# Side-chain replacements in a minibinder against ClpS

The target was ClpS, the ATP-dependent Clp protease adapter protein, from the Rhizobium/Agrobacterium group. Its site was a largely helical surface with both hydrophobic and charged side chains, faced by helices 2 and 3 of a 94-residue minibinder.

Target sequence: MPQKVIVGQPKVKTRPKLEQPRLYKVILTNDDYTPREFVTIVLKAVFRMSEETGNRVMMTAHRFGSAVVVVCTKDIAETKSTEANDLAKEAGFPLLFTIEPEE

Starting binder sequence: QKKLTPKQKKLRAELRKDRDKFVKRLEKKLKKYKKKNKGEKGERGAKQLEAMLKLIKMIAENGIEDLDSREDYRKFIKFFEKDFEKMIEELEKQ

A model of the two together, with the target as the first chain:
């Protein structure tokens, strides 16, 4: 009759090269309904942008269909995009922030 | 929990007074908008301005912790007062 042995494995293996946190882009998608002033105030409030940077990002999205707002860790990207999207939804605007891996 | 110096406590009290006056000015503008703009379009605009005011209140509160002078704070909140006024103008064009 075999005996069962409970074995603890406290060893921690060395970290692989891919342990550094993966970065994510927060993407602003253009729409034709959200006033430019609301877009810029969200960028200033949620993403802490200056007036100049907020206007530039808003105009990039207007011109090219979308703009990268920030590159950050996944947790921060999710938190910031959710906060921005919730505020836009409360206001009744279709303004949308999404995230995607940088690479 | 970080402790504030007496100078920082005094500054923050002054900034909170400036914030309260600023918020009251925006609330007055919102009230004026609601009186001027009735009906379905006016109600939609009021909801949009209420959401924007909520955002501006968040920004104004954050600035109390972030800024080191009353002058800088007053300039900071004035930008958002201009943004709020411009939003009203845009809504009234529609």
């Amino acid at each position: 009759m075999p005996q069962k042995v409970i074995v603890g494995q406290p060893k921690v293996k060395t970290r692989p090269k891919l342990e550094q946190p993966r970065l994510y882009k927060v993407i602003l998608t253009n729409d034709d309904y959200t006033p430019r002033e609301f877009v810029t105030i969200v960028l200033k409030a949620v993403f802490r942008m200056s007036e100049e940077t907020g206007n530039r990002v808003m105009m990039t999205a207007h011109r090219f269909g979308s703009a990268v707002v920030v590159v950050c860790t996944k947790d921060i990207a999710e938190t910031k995009s959710t906060e921005a999207n919730d505020l836009a939804k409360e206001a009744g605007f279709p303004l949308l922030f999404t995230i995607e891996p940088e690479e | 929990q970080k402790k504030l110096t007496p100078k920082q406590k005094k500054l923050r009290a002054e900034l909170r007074k400036d914030r309260d006056k600023f918020v009251k000015r925006l609330e007055k503008k919102l009230k004026k908008y609601k009186k001027k703009n009735k009906g379905e379009k006016g109600e939609r605009g009021a909801k949009q301005l209420e959401a924007m005011l909520k955002l501006i209140k968040m920004i104004a509160e954050n600035g109390i912790e972030d800024l080191d002078s009353r002058e800088d704070y007053r300039k900071f909140i004035k930008f958002f007062e201009k943004d709020f006024e411009k939003m009203i103008e845009e809504l009234e064009k529609q």

All structures and binding effects were predicted by a model, and experiments might show otherwise. Each trial made one replacement in the binder and was compared with the baseline, meaning the best design up to that point.

## The hydrophobic patch and its charged border

Trial 1 changed methionine 52 to tryptophan, and predicted binding was reduced. Met52, on helix 2, had rested against target Glu37 and Ile41. The variant could not be placed reliably on the target, so its contacts were unknown, but the rigid indole may have been too large for this space.

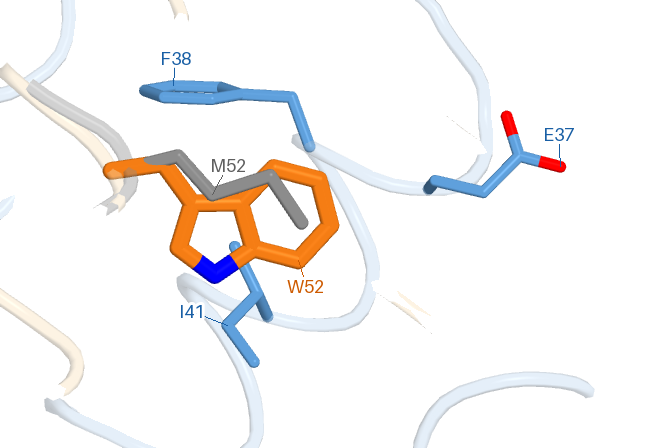
Methionine 52 to tryptophan, overlaid on the baseline pose, with the old side chain gray, the new one orange and target Glu37, Phe38 and Ile41 blue. In every panel, a dashed line is a polar contact in that particular model; some don't hold up in repeat predictions, and the text doesn't count them.

In trial 2, aspartate 66 to tryptophan reduced predicted binding. Asp66 of helix 2 had formed a salt bridge with target Arg48, and the variant had no dependable bound arrangement. Loss of the charge pair, the added bulk or both could have been responsible.

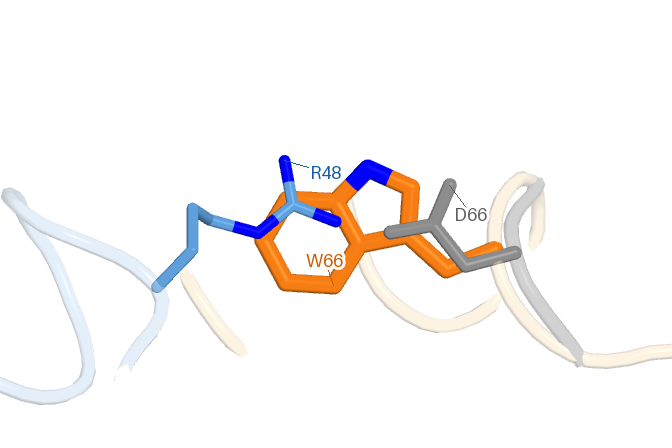
Aspartate 66 to tryptophan, overlaid on the baseline pose beside target Arg48.

With lysine 86 to arginine in trial 3, predicted binding was essentially unchanged. Lys86, on helix 3, had lain against target Glu37 and paired with its charge, whereas arginine made no lasting target contact. That salt bridge therefore seemed dispensable. Like every replacement that made little difference, this one was not carried forward.

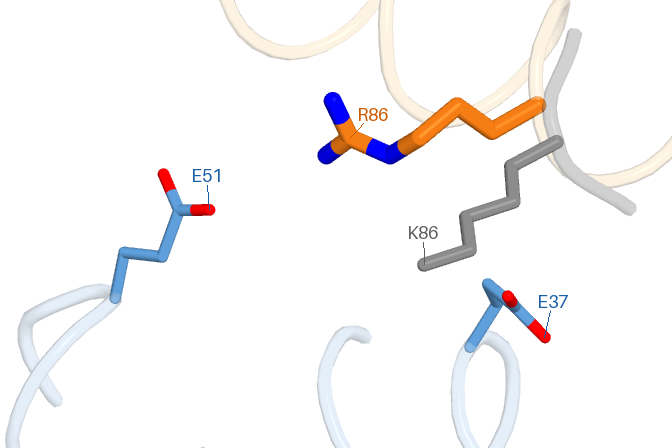
Lysine 86 to arginine, with target Glu37 and Glu51.

Trial 4, isoleucine 59 to leucine, left predicted binding about the same. From helix 2, Ile59 had touched target Ile41 and Ala45. Leucine kept both contacts and also reached target Lys44, but rearranging the same hydrophobic volume brought no evident benefit.

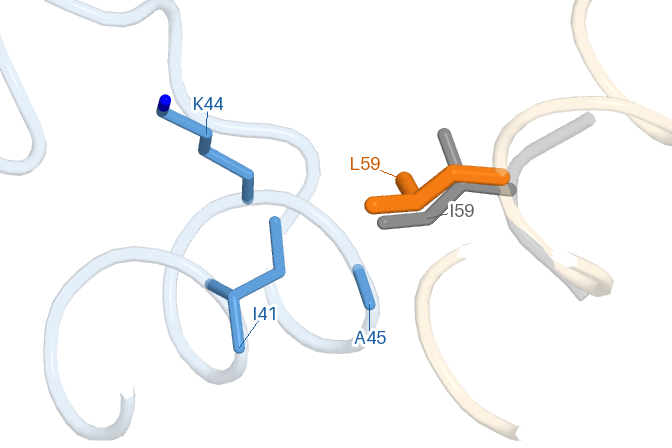
Isoleucine 59 to leucine, with target Ile41, Lys44 and Ala45.

Changing methionine 52 to asparagine in trial 5 reduced predicted binding. Methionine had met target Glu37 and Ile41, while the variant's placement was uncertain. A short polar amide probably covered this partly hydrophobic surface poorly. Together with the tryptophan result, this suggested a preference for a flexible, nonpolar side chain of moderate size.

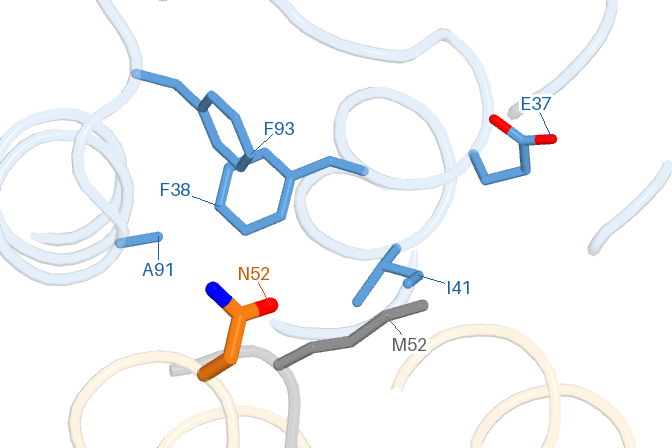
Methionine 52 to asparagine, with target Glu37, Phe38, Ile41, Ala91 and Phe93.

Trial 6 converted isoleucine 56 to methionine, with little change in predicted binding. Ile56 of helix 2 had sat against target Ile41, which methionine only grazed. Binder Lys86 lost its packing against target Glu37 and gained a salt bridge with target Glu51, while binder Met87 left target Phe93. These shifts were apparently minor or offsetting.

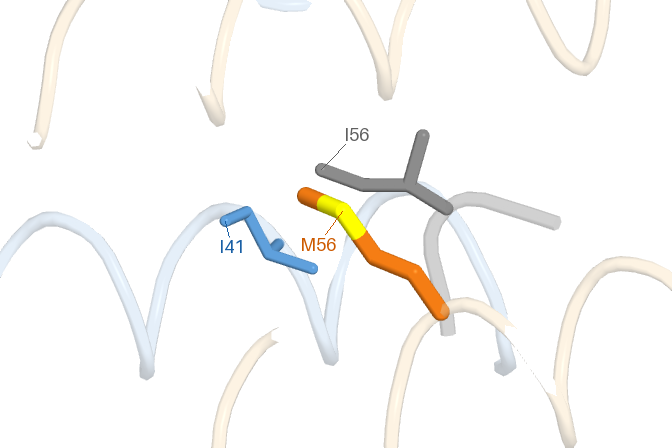
Isoleucine 56 to methionine, with target Ile41.

## Helix 2 opposite target Glu83 to Ala91

After alanine 51 was changed to aspartate in trial 7, predicted binding was reduced. The alanine methyl group had contacted target Ala91, and no trustworthy complex emerged for the variant. A carboxylate would plausibly have been unwelcome beside that nonpolar residue and the acidic target Glu90.

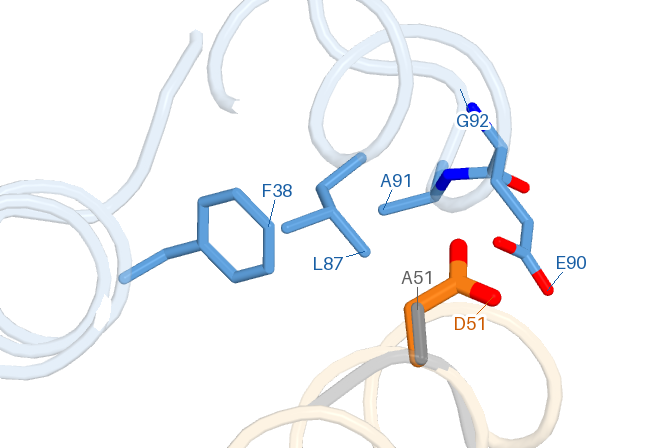
Alanine 51 to aspartate, overlaid on the baseline pose with target Phe38, Leu87, Glu90, Ala91 and Gly92.

Methionine 58 to glutamine, in trial 8, reduced predicted binding. Met58 had only brushed target Glu83, and the variant could not be positioned with confidence. So faint a contact did not explain the loss.

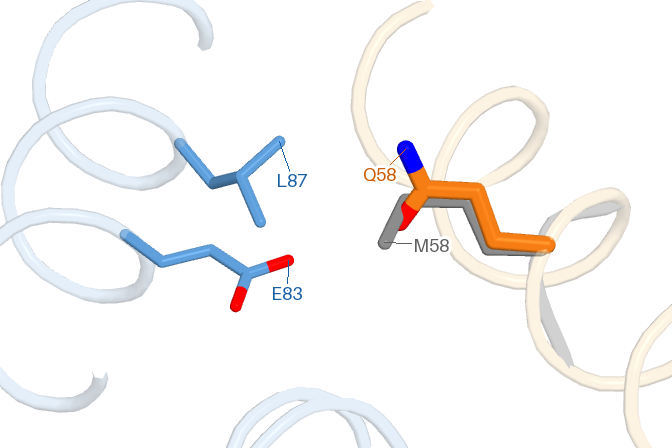
Methionine 58 to glutamine, overlaid on the baseline pose with target Glu83 and Leu87.

## The edge at target Glu37 and the surface beyond

Trial 9 changed lysine 86 to histidine and left predicted binding effectively unchanged. Histidine stayed against target Glu37, with a hydrogen bond in place of the salt bridge. Either polar interaction appeared acceptable there.

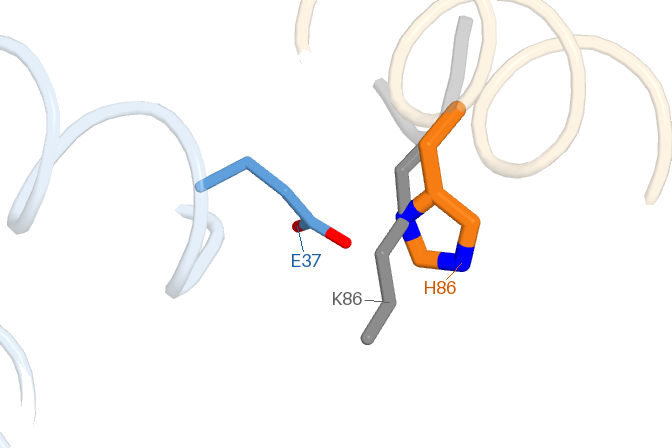
Lysine 86 to histidine, with target Glu37.

For lysine 86 to isoleucine, in trial 10, predicted binding was again about the same. Isoleucine touched target Glu37 but could not pair with its charge. Three chemically different replacements had now been tolerated, suggesting that this position contributed little.

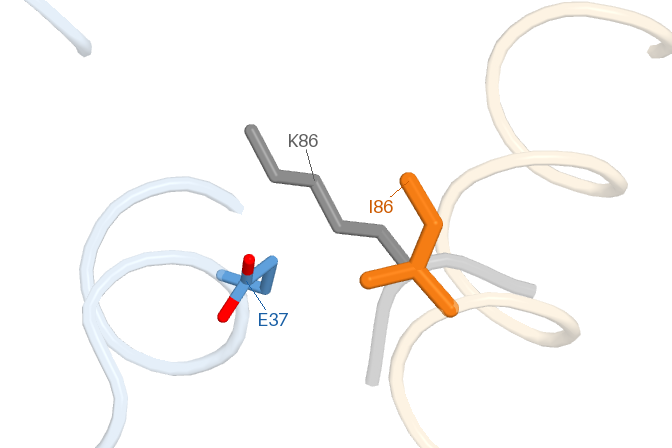
Lysine 86 to isoleucine, with target Glu37.

In trial 11, glutamate 14 to lysine made no appreciable difference to predicted binding. Neither side chain at this helix 1 position kept contact with the target, so the charge reversal was probably too remote to matter. The starting design remained the baseline.

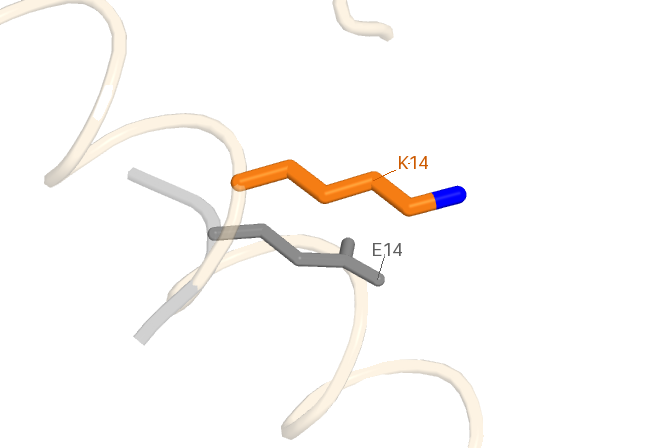
Glutamate 14 to lysine, with no target residue near enough to be drawn.

## Helix 2 opposite target Ala45

Trial 12 changed isoleucine 59 to alanine, and predicted binding was greatly improved. Isoleucine had contacted target Ile41 and Ala45, whereas alanine touched only Ala45. Since the equally large leucine had made no difference, both bulky side chains may have crowded the target helix, with a methyl group allowing a closer fit. The Ala59 variant became the baseline.

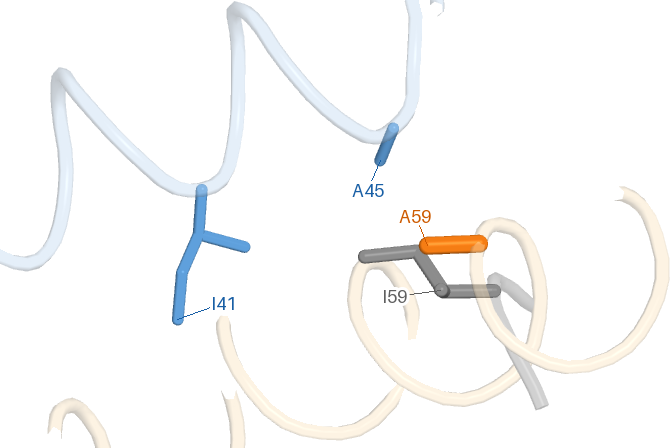
Isoleucine 59 to alanine, with target Ile41 and Ala45.

With asparagine 62 to serine in trial 13, predicted binding was reduced. Asn62 had hydrogen-bonded to the backbone of target Ala45 and rested against target Arg48. Serine lost the bond and scarcely reached that arginine, while binder Met58 lost contact with target Ala45. Although polar, serine was probably too short to stand in for the amide, and Asn62 was kept.

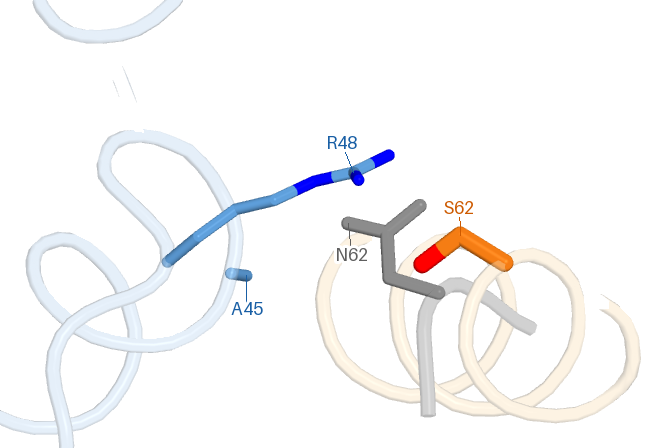
Asparagine 62 to serine, with target Ala45 and Arg48.

## Helix 2 between the target helices

In trial 14, alanine 51 to valine improved predicted binding by a large margin. Alanine had reached only target Ala91, but valine also met target Phe38, Leu87 and Glu90, and binder Lys47 gained packing and a salt bridge with that glutamate. Binder Met52, Lys54 and Asp83 lost contacts with target Phe38, Leu87 and Ile41, respectively. Filling a mostly hydrophobic recess apparently outweighed these losses, and Val51 joined Ala59 in the baseline.

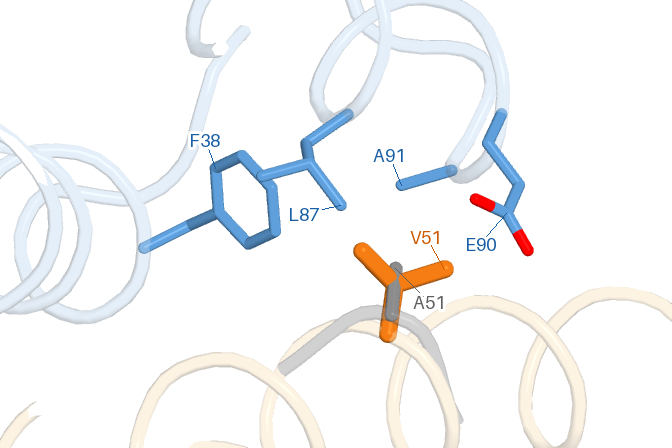
Alanine 51 to valine, with target Phe38, Leu87, Glu90 and Ala91.

Trial 15, valine 51 to arginine, sharply reduced predicted binding. Arginine still touched target Glu90 and Ala91 and formed a salt bridge with the glutamate, but gave up target Phe38 and Leu87. Binder Lys47 also lost its hold on target Glu90. As with aspartate, a charged group seemed ill suited to the recess, so Val51 stayed.

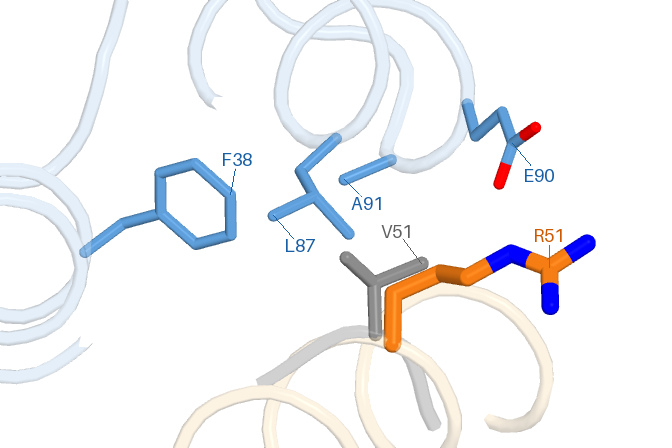
Valine 51 to arginine, with target Phe38, Leu87, Glu90 and Ala91.

When trial 16 changed methionine 58 to arginine, predicted binding was essentially unchanged. Met58 contacted target Ala45 in this baseline. Arginine kept that contact, adding a hydrogen bond to the same residue's backbone and a salt bridge with target Glu83. However, it lay near the positive target Lys80, and binder Met52 lost target Ile41, which may have cancelled the gains. Glutamine had been tried on a different baseline, limiting comparison between the two.

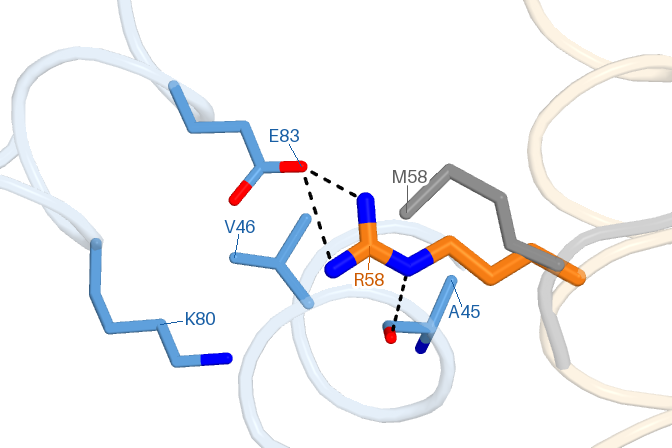
Methionine 58 to arginine, with target Ala45, Val46, Lys80 and Glu83.

## Helix 3 opposite target Ile41 and Lys44

Aspartate 83 to isoleucine, in trial 17, left predicted binding much as it was. Asp83 had touched target Glu37 and paired with target Lys44, while lying near the like charge of target Glu51. Isoleucine instead packed against target Glu37 and Ile41. Binder Phe79 gained target Thr40 and Lys44, binder Met87 exchanged target Phe93 for Glu37, and binder Asn62 lost its bond to the target backbone. Packing seemed to have been traded evenly for polar interactions.

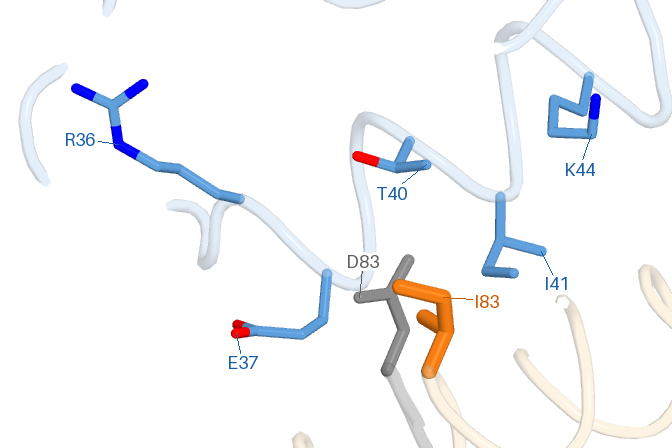
Aspartate 83 to isoleucine, with target Arg36, Glu37, Thr40, Ile41 and Lys44.

Trial 18 changed phenylalanine 80 to methionine, which improved predicted binding. Both residues contacted target Ile41 and Lys44, but other contacts shifted. Binder Ala59 now touched target Lys44, binder Asn62 hydrogen-bonded to that lysine's backbone, and binder Met52 moved from target Ile41 to Phe38. Binder Leu55 and Met87 lost target Ile41 and Pro35, respectively. Removing the rigid ring may have let helix 2 settle more favorably. Met80 was carried forward.

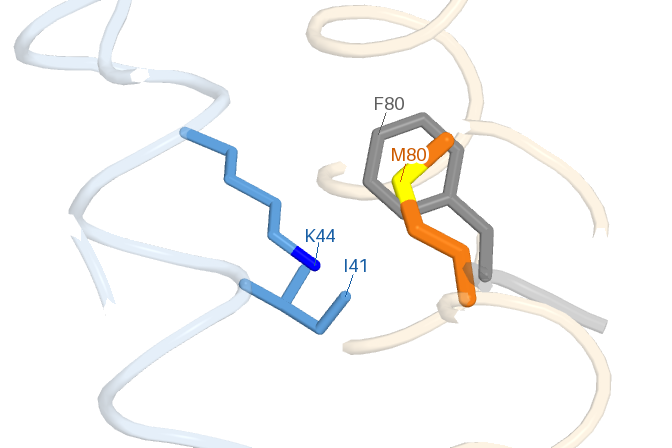
Phenylalanine 80 to methionine, with target Ile41 and Lys44.

With methionine 80 to aspartate in trial 19, predicted binding was about the same. Packing against target Ile41 and Lys44 gave way to a salt bridge with that lysine, close to the negative target Glu51. Binder Asp83 lost its own bridge to the lysine and lay near target Glu37, while the backbone of binder Phe76 gained a hydrogen bond to the lysine. Binder Leu55 regained target Ile41, and binder Met52 lost target Phe38. The similar performance of two such different residues suggested that absence of the ring mattered more than hydrophobicity. Met80 was retained.

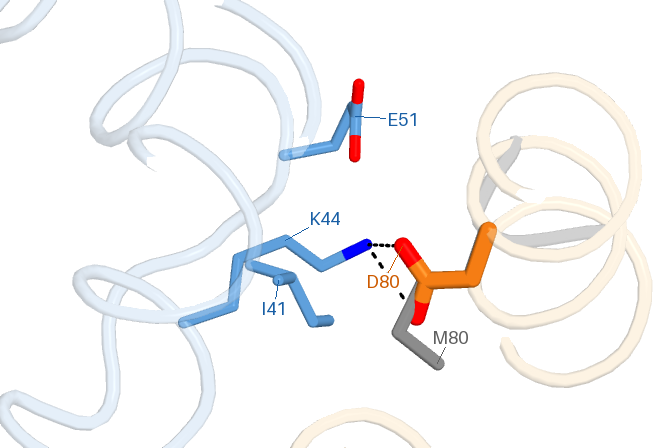
Methionine 80 to aspartate, with target Ile41, Lys44 and Glu51.

## The interface as a whole

The best design was that of trial 18, combining alanine 51 to valine, isoleucine 59 to alanine and phenylalanine 80 to methionine. Its predicted binding was greatly improved over the start, and its interface was modelled with confidence.

Final binder sequence: QKKLTPKQKKLRAELRKDRDKFVKRLEKKLKKYKKKNKGEKGERGAKQLEVMLKLIKMAAENGIEDLDSREDYRKFIKFMEKDFEKMIEELEKQ

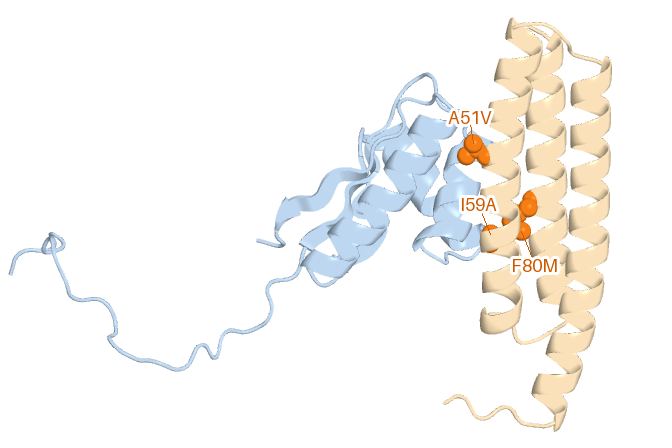
The final complex, with the target pale blue, the binder pale orange and the side chains that differ from the start as orange spheres.

The predictions favored a nonpolar face on binder helix 2, sized position by position. The largest gains came from valine at 51, among target Phe38, Leu87, Glu90 and Ala91, and from a small alanine at 59, against target Ala45. Methionine was preferred at 52, and either methionine or aspartate served at 80 on helix 3. Binder Leu55 lay against target Phe38, Val42, Ala45 and Leu87, although it was never varied.

Around this core, the predictions favored binder Asn62, whose amide reached the target backbone, and binder Asp66, opposite target Arg48. Binder Lys47 and Lys54 paired with target Glu90 but were not tested. Binder positions 56, 83 and 86 tolerated the replacements tried, and a new salt bridge was no guarantee of improvement. The choices to avoid in the binder, by these predictions, were charge at 51, tryptophan or asparagine at 52, glutamine at 58, bulk at 59, a shortened side chain at 62, tryptophan at 66 and phenylalanine at 80.